# Side-chain swaps in a minibinder against Immunity protein 22

The target is Immunity protein 22 from Bacillales, or possibly one domain of it.

Target sequence: MEIMSKVNVWIGISNVDNDIFNEYFKIDYSDPDMDIDDPKYKICEFCKDINEKVYDEDWIGVYWQDKLTDVDEFIEELSVEDETMVEIKKICIHKGLDKVNTMFYYFDPEIEITDVNKLYNGLHYIGLFDTDF

Starting binder sequence: SEKRRAEIALYEEAEPLVDELLAETSDFDETAGRIIALAAEAERVAEPEMRADVGRVKDVVADLLAEAKEAPKLERRKLLKRIKVIFYTQKNR

Here is the predicted structure of the unmutated complex.
């Protein structure tokens, strides 16, 4: 039985190296018992963009590479059915993303993506999709 | 079906209790016990062919609550939010 059913997907072109790209996702674990409302707690940049104080690193996937390749190679990493892959590809092509180098995805259907047109770490928000995970 | 609606209603009742744990506005053990009781009732009311699967959901939620009780605050919040995602998934199954 499926415990998780939906995934948020971001796809695009990153012009920064992998280390810089991944800084966006780094959670400040310097004091793991710190109150998340403490002004000393540093909210990571991904968390800021999704209006959260912390995210679940076990449920994110991040794919970054130097070379632009067909977006299909990234869509294939998603645990979605063929019909959903076609839908994602149509959205990507509409946004001009036929060749890309970066994707990340996050299994939380309840996060609020309030600005669907802004860039997230330089990437485009594609949508929230059913998974077979 | 009537059984499926009853199951969904129990998850809907449990969700604000998880929010109480996230907000730290109630006693953890008392509130966790109520969440587990609602998940156990969901197993009891579920369609017979789904009871094993719904029972597995109850077991996973109980394990996450037990882990969250002992976790540092950042990890605890992550585990509690995972429970919310599980209930969302089951409601939309």
């Amino acid at each position: 039985m499926e415990i998780m059913s939906k995934v948020n997907v971001w796809i695009g072109i990153s012009n920064v190296d992998n280390d810089i790209f991944n800084e966006y996702f780094k959670i400040d674990y310097s004091d793991p018992d710190m109150d998340i409302d403490d002004p000393k707690y540093k909210i990571c940049e991904f968390c800021k963009d999704i209006n959260e104080k912390v995210y679940d690193e076990d449920w994110i996937g991040v794919y970054w590479q130097d070379k632009l390749t067909d977006v299909d190679e990234f869509i294939e990493e998603l645990s979605v059915e063929d019909e959903t892959m076609v839908e994602i590809k149509k959205i990507c092509i509409h946004k001009g993303l036929d060749k890309v180098n970066t994707m990340f995805y996050y299994f939380d259907p309840e996060i609020e993506i309030t600005d669907v047109n802004k860039l997230y770490n330089g990437l485009h928000y594609i949508g929230l999709f059913d998974t077979d995970f | 079906s009537e059984k499926r609606r009853a199951e969904i209603a129990l998850y809907e009742e449990a969700e604000p209790l998880v929010d109480e744990l996230l907000a730290e506005t109630s006693d953890f053990d008392e509130t966790a016990g109520r969440i587990i009781a609602l998940a156990a009732e969901a197993e009891r009311v579920a369609e017979p062919e789904m009871r094993a699967d719904v029972g597995r959901v109850k077991d996973v939620v109980a394990d996450l609550l037990a882990e969250a009780k002992e976790a540092p605050k950042l990890e605890r919040r992550k585990l509690l939010k995972r429970i919310k995602v599980i209930f969302y998934t089951q409601k939309n199954r």

Every structure and binding outcome here is a computational prediction, not an experimental measurement.

## Step 1: R93W

The binder's last residue, R93, lies in a loop and grazes target M1. What does tryptophan do here?

Result: The score is essentially unchanged, so the start remains the best design so far. W93 only brushes target E2 and I3, probably too lightly to matter, and binder Q90 loses its hydrogen bond to the target E2 backbone.

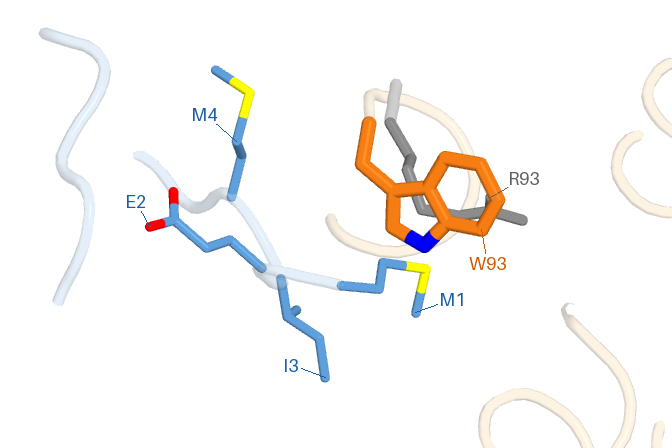
R93W near target M1, E2, I3 and M4, with the old side chain gray, the new one orange and target residues blue. Throughout, dashed lines are the polar contacts of just the one model drawn; the text follows the consensus of the predictions, so the two can differ.

## Step 2: D53F/V57F

Binder D53 and V57, in helix 3, both rest against target M1. How does a pair of aromatic rings compare?

Result: The calculation has no clear preference. F53 still meets M1, F57 hardly reaches it, and binder Q90 loses its bond to target E2. The added bulk seems to find little new surface.

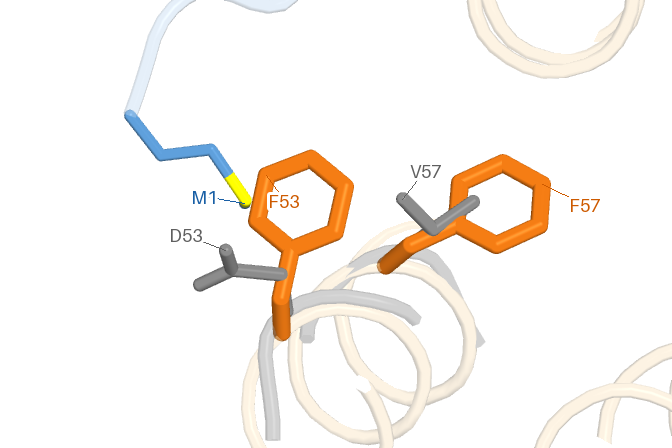
D53F/V57F beside target M1.

## Step 3: L74R/R82N

In binder helix 4, L74 contacts target Y29, P32 and Y41, and its backbone hydrogen-bonds to that of P32. Binder R82 forms salt bridges with target D56 and D58 and leans on W59. What follows from swapping both?

Result: The variant scores far below the start and cannot be placed reliably on the target. Charging a hydrophobic contact and removing salt bridges could each contribute.

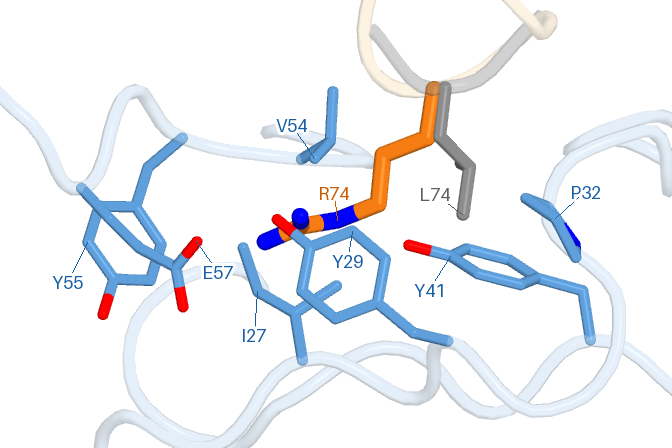
L74R laid onto the earlier design's pose, near target Y29, P32, Y41 and V54.

## Step 4: V54I/R82A

Binder V54, in helix 3, skims target M1, while binder R82 pairs with target D56 and D58. What if the first grows and the second shrinks?

Result: These swaps are expected to hurt, and the binding arrangement becomes uncertain. Both variants lacking R82 fare poorly, which suggests its charge and reach matter, though neither isolates it.

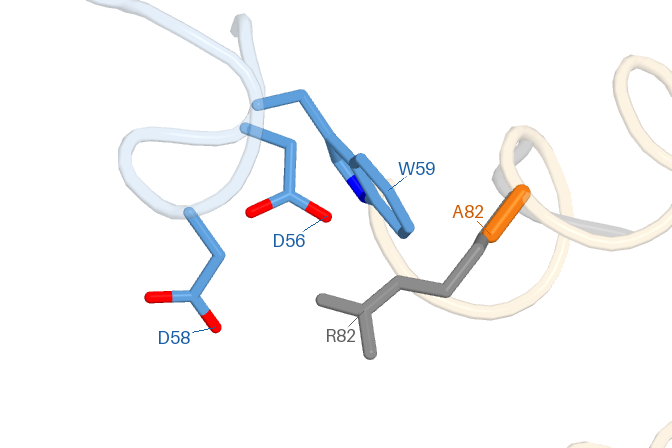
R82A with target D56, D58 and W59.

## Step 5: K81R

Binder K81, in helix 4, makes a salt bridge to target E52. Does the kind of positive side chain matter?

Result: Arginine scores about level with lysine. R81 bridges to target E52 and D108, while binder V85 loses touch with target M4. Either positive group appears to serve.

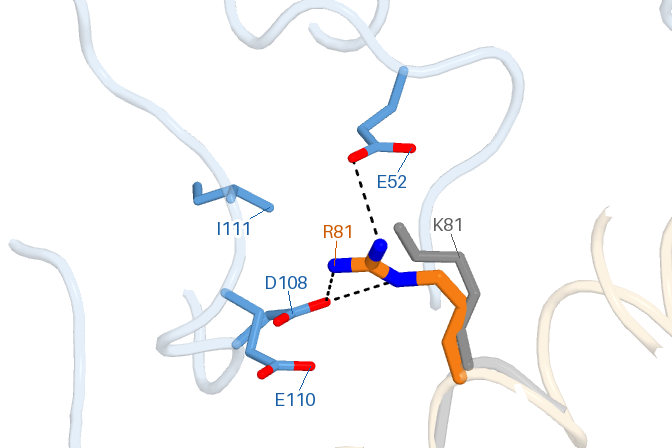
K81R with target E52, D108, E110 and I111.

## Step 6: Q90T

Late in helix 4, binder Q90 hydrogen-bonds to the target E2 backbone. How does the shorter threonine fare?

Result: The prediction hardly moves. T90 has no lasting target contact, and binder V85 leaves target M4. The original hydrogen bond probably contributes little.

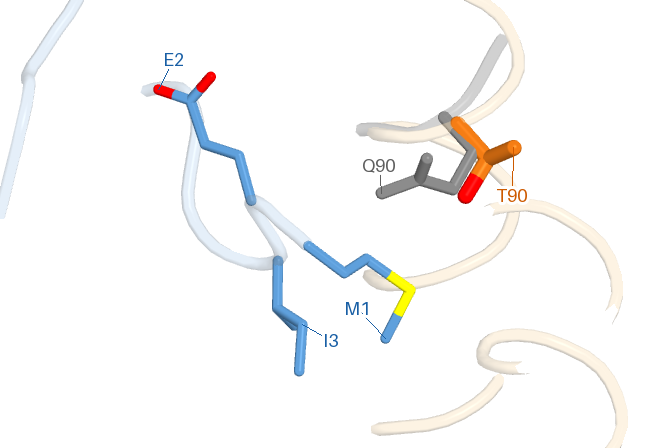
Q90T near target M1, E2 and I3.

## Step 7: L74F

Binder L74 sits among target Y29, P32 and Y41. How does phenylalanine suit these ring-bearing neighbors?

Result: It is inferior by the score, and no dependable model of the complex emerges. Since phenylalanine is also hydrophobic, leucine's size and shape may be what this site needs.

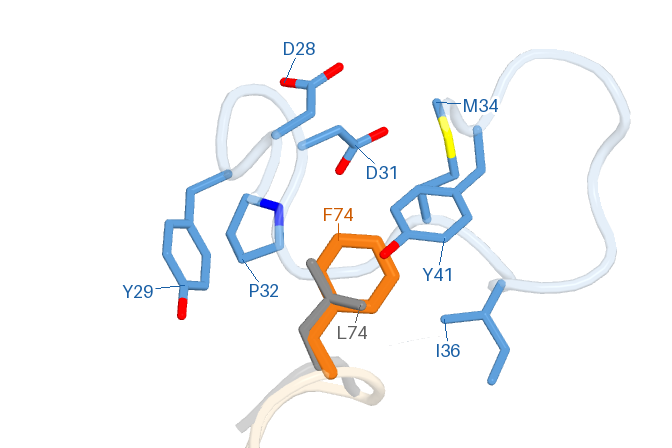
L74F among target Y29, P32, M34, I36 and Y41.

## Step 8: K73P/T89A

Early in helix 4, binder K73 touches target D33, and its backbone hydrogen-bonds to P32 and D33. Farther along, binder T89 contacts target I3, M4 and S5 and bonds to the I3 backbone. What do proline and alanine change?

Result: The pair is neither favored nor disfavored. Those hydrogen bonds disappear, but P73 still touches D33, and A89 meets M4 and S5. Binder L74 trades target P32 for I36 and V54, which may compensate.

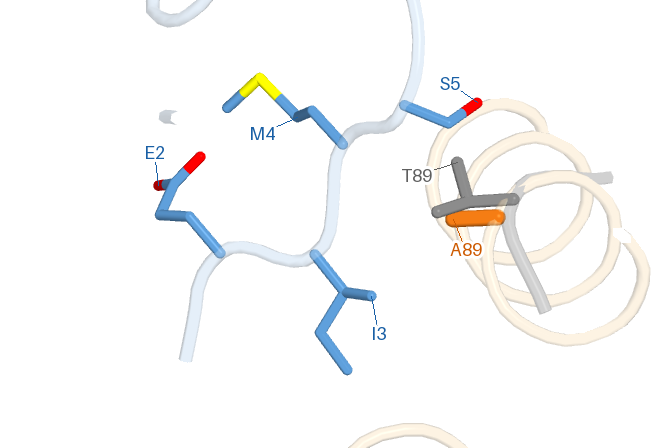
T89A with target E2, I3, M4 and S5.

## Step 9: K78I

Binder K78, in helix 4, lies against target V54, Y55 and D56, hydrogen-bonds to Y29 and forms a salt bridge with E57. What happens with a nonpolar side chain?

Result: K78I scores far above the start and is carried forward. I78 gives up the polar bonds but stays against V54, Y55 and D56. A compact hydrocarbon likely suits the valine and tyrosine surface, avoiding the cost of stripping water from a charge.

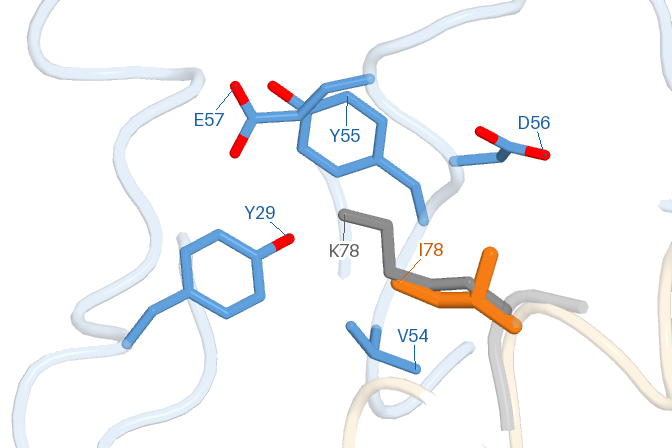
K78I with target Y29, V54, Y55, D56 and E57.

## Step 10: V60Y

In the K78I design, binder V60 of helix 3 makes only glancing contact with target M1. What does tyrosine's longer reach do?

Result: The designs roughly tie, and valine stays. Y60 meets target M1 and I3, and binder L74 picks up target M34, without evident benefit.

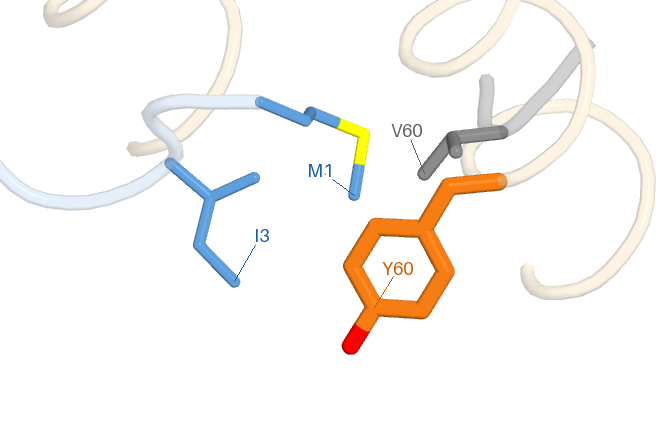
V60Y beside target M1 and I3.

## Step 11: D53F

Binder D53 rests against target M1. How does phenylalanine fare as the only swap added to K78I?

Result: It is predicted to destabilize the complex greatly. F53 spreads over target M1, E2 and I3, and binder M50 gains M1. Binder R56 and V57 lose M1, however, and T89 loses its bond to the target I3 backbone. Rearranging the target's N-terminus may be costly in this setting.

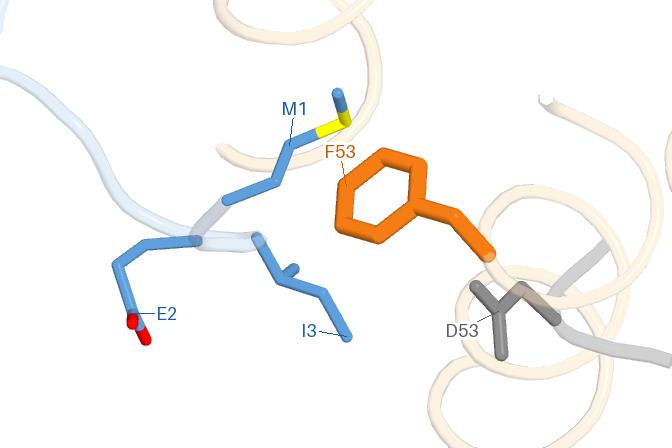
D53F with target M1, E2 and I3.

## Step 12: P72V

Binder P72, in the loop before helix 4, touches target P32. What is the effect of valine?

Result: The calculation strongly disfavors it. V72 still touches P32, while binder V85 regains target M4 and binder T89 loses its bond to target I3. These contacts do not readily explain so large a drop, but proline's rigidity may help position the helix.

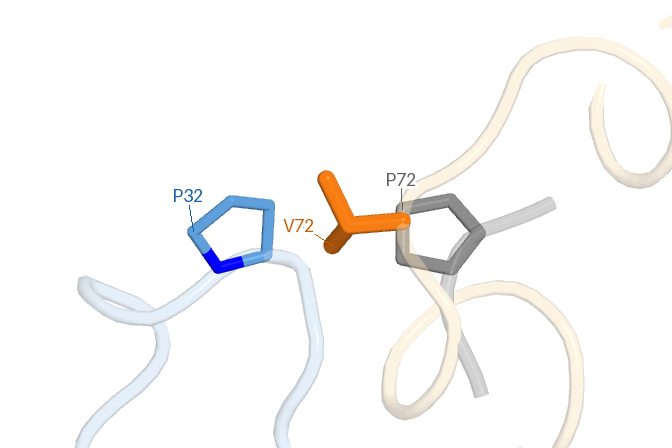
P72V beside target P32.

## Step 13: Y88F

Binder Y88, in helix 4, lies against target P109 and E110. Does removing its hydroxyl matter?

Result: The swap scores below the best design so far. F88 keeps the same partners, so contacts leave the loss unexplained. A polar ring tip may be more comfortable beside the charged E110.

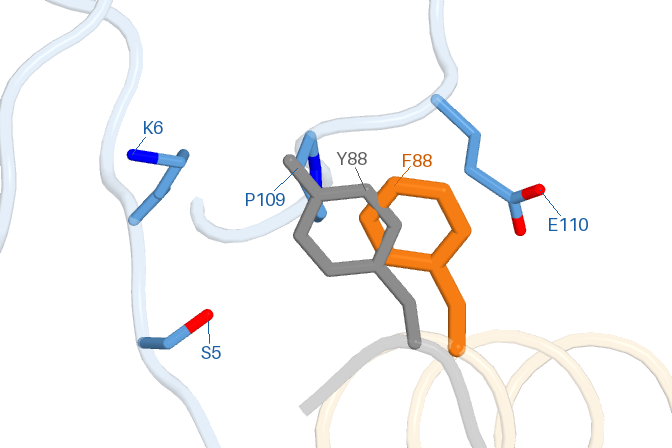
Y88F with target S5, K6, P109 and E110.

## Step 14: D53F/K84H

Binder D53 contacts target M1, and binder K84, in helix 4, just reaches target E110. How do these swaps fare together in the K78I design?

Result: The pair is superior by the score, and both swaps are kept. H84 rests against E110 and hydrogen-bonds to it. F53 again covers target M1, E2 and I3, with binder V57 now meeting I3 as well.

Only K84H separates this variant from that of step 11, so histidine makes the difference when F53 is present, plausibly through E110. Whether F53 itself helps alongside H84 is untested.

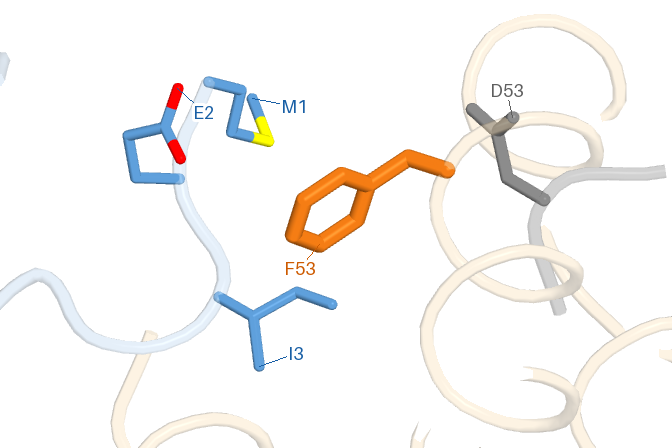
D53F against target M1, E2 and I3.

## Step 15: K73L/Q90Y

Binder K73 now contacts target D33 and D35 and shares a backbone hydrogen bond with P32. Binder Q90 bonds to the target I3 backbone. What do more hydrophobic residues bring?

Result: They are expected to hurt badly and are dropped. L73 retains the lysine's contacts and Y90 bonds to the target I3 and M4 backbones, but binder M50, F53 and V57 lose target M1, E2 and I3, respectively. That loosening, or the loss of positive charge beside the aspartates, could be responsible; neither swap is isolated.

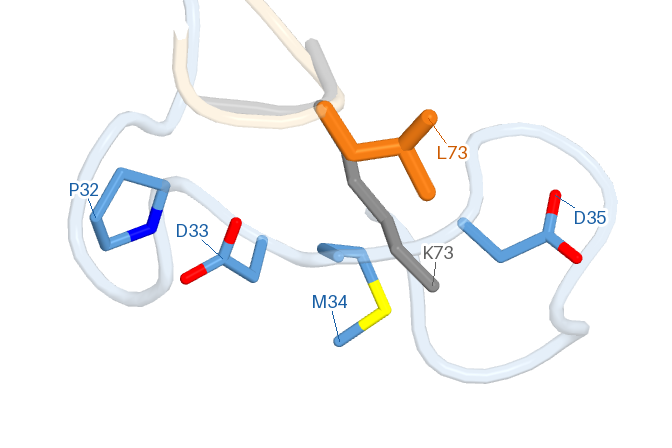
K73L with target P32, D33, M34 and D35.

## Step 16: V60Y

With F53, I78 and H84 in place, binder V60 sits against target I3. What does tyrosine do in this setting?

Result: It is predicted to stabilize the complex and is kept. Y60 stays on I3, and binder R82 gains contact with target M4. Because this swap is neutral in step 10, its benefit seems to depend on D53F/K84H, perhaps through the placement of I3.

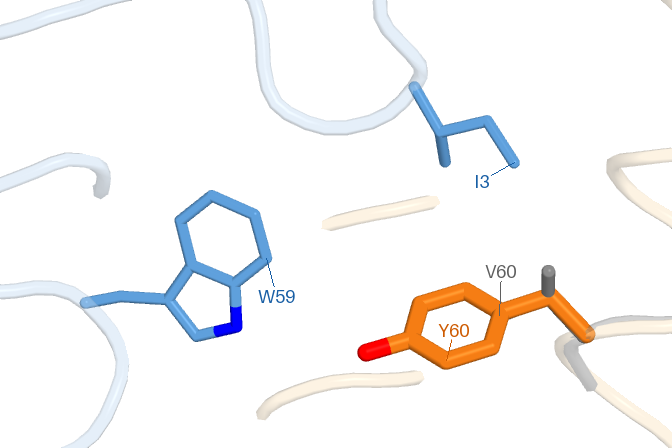
V60Y with target I3 and W59.

## The final design

The overall best is D53F/V60Y/K78I/K84H, which scores far above the start and has a confidently predicted interface.

Final sequence: SEKRRAEIALYEEAEPLVDELLAETSDFDETAGRIIALAAEAERVAEPEMRAFVGRVKDYVADLLAEAKEAPKLERRILLKRIHVIFYTQKNR

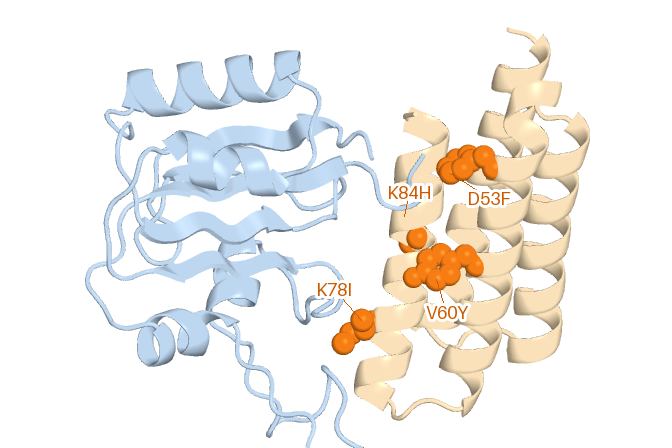
The whole final complex, with the target pale blue, the binder pale orange and side chains that differ from the start as orange spheres.

## What this target wants from a binder

The predictions favor an interface carried by binder helix 4, with aliphatic L74 and I78 against target Y29 and V54. Positive binder side chains meet the target's acidic loops: R77 pairs with D35, lysine or arginine at 81 with E52, and R82 with D56 and D58. Near target E110, the preferred binder residues are Y88 and, at least alongside F53, H84.

Binder helix 3 covers the target's N-terminus, where F53 and Y60 surround target I3. These rings are favored only in combination with other swaps, so extra contact alone is a poor guide. Binder positions 89 and 93 appear more tolerant.

The calculations argue against phenylalanine at binder positions 74 or 88, valine in place of P72, and D53F added to K78I alone. With less certainty, because the swaps come in pairs, they also discourage removing R82, placing a charge at 74, and K73L/Q90Y.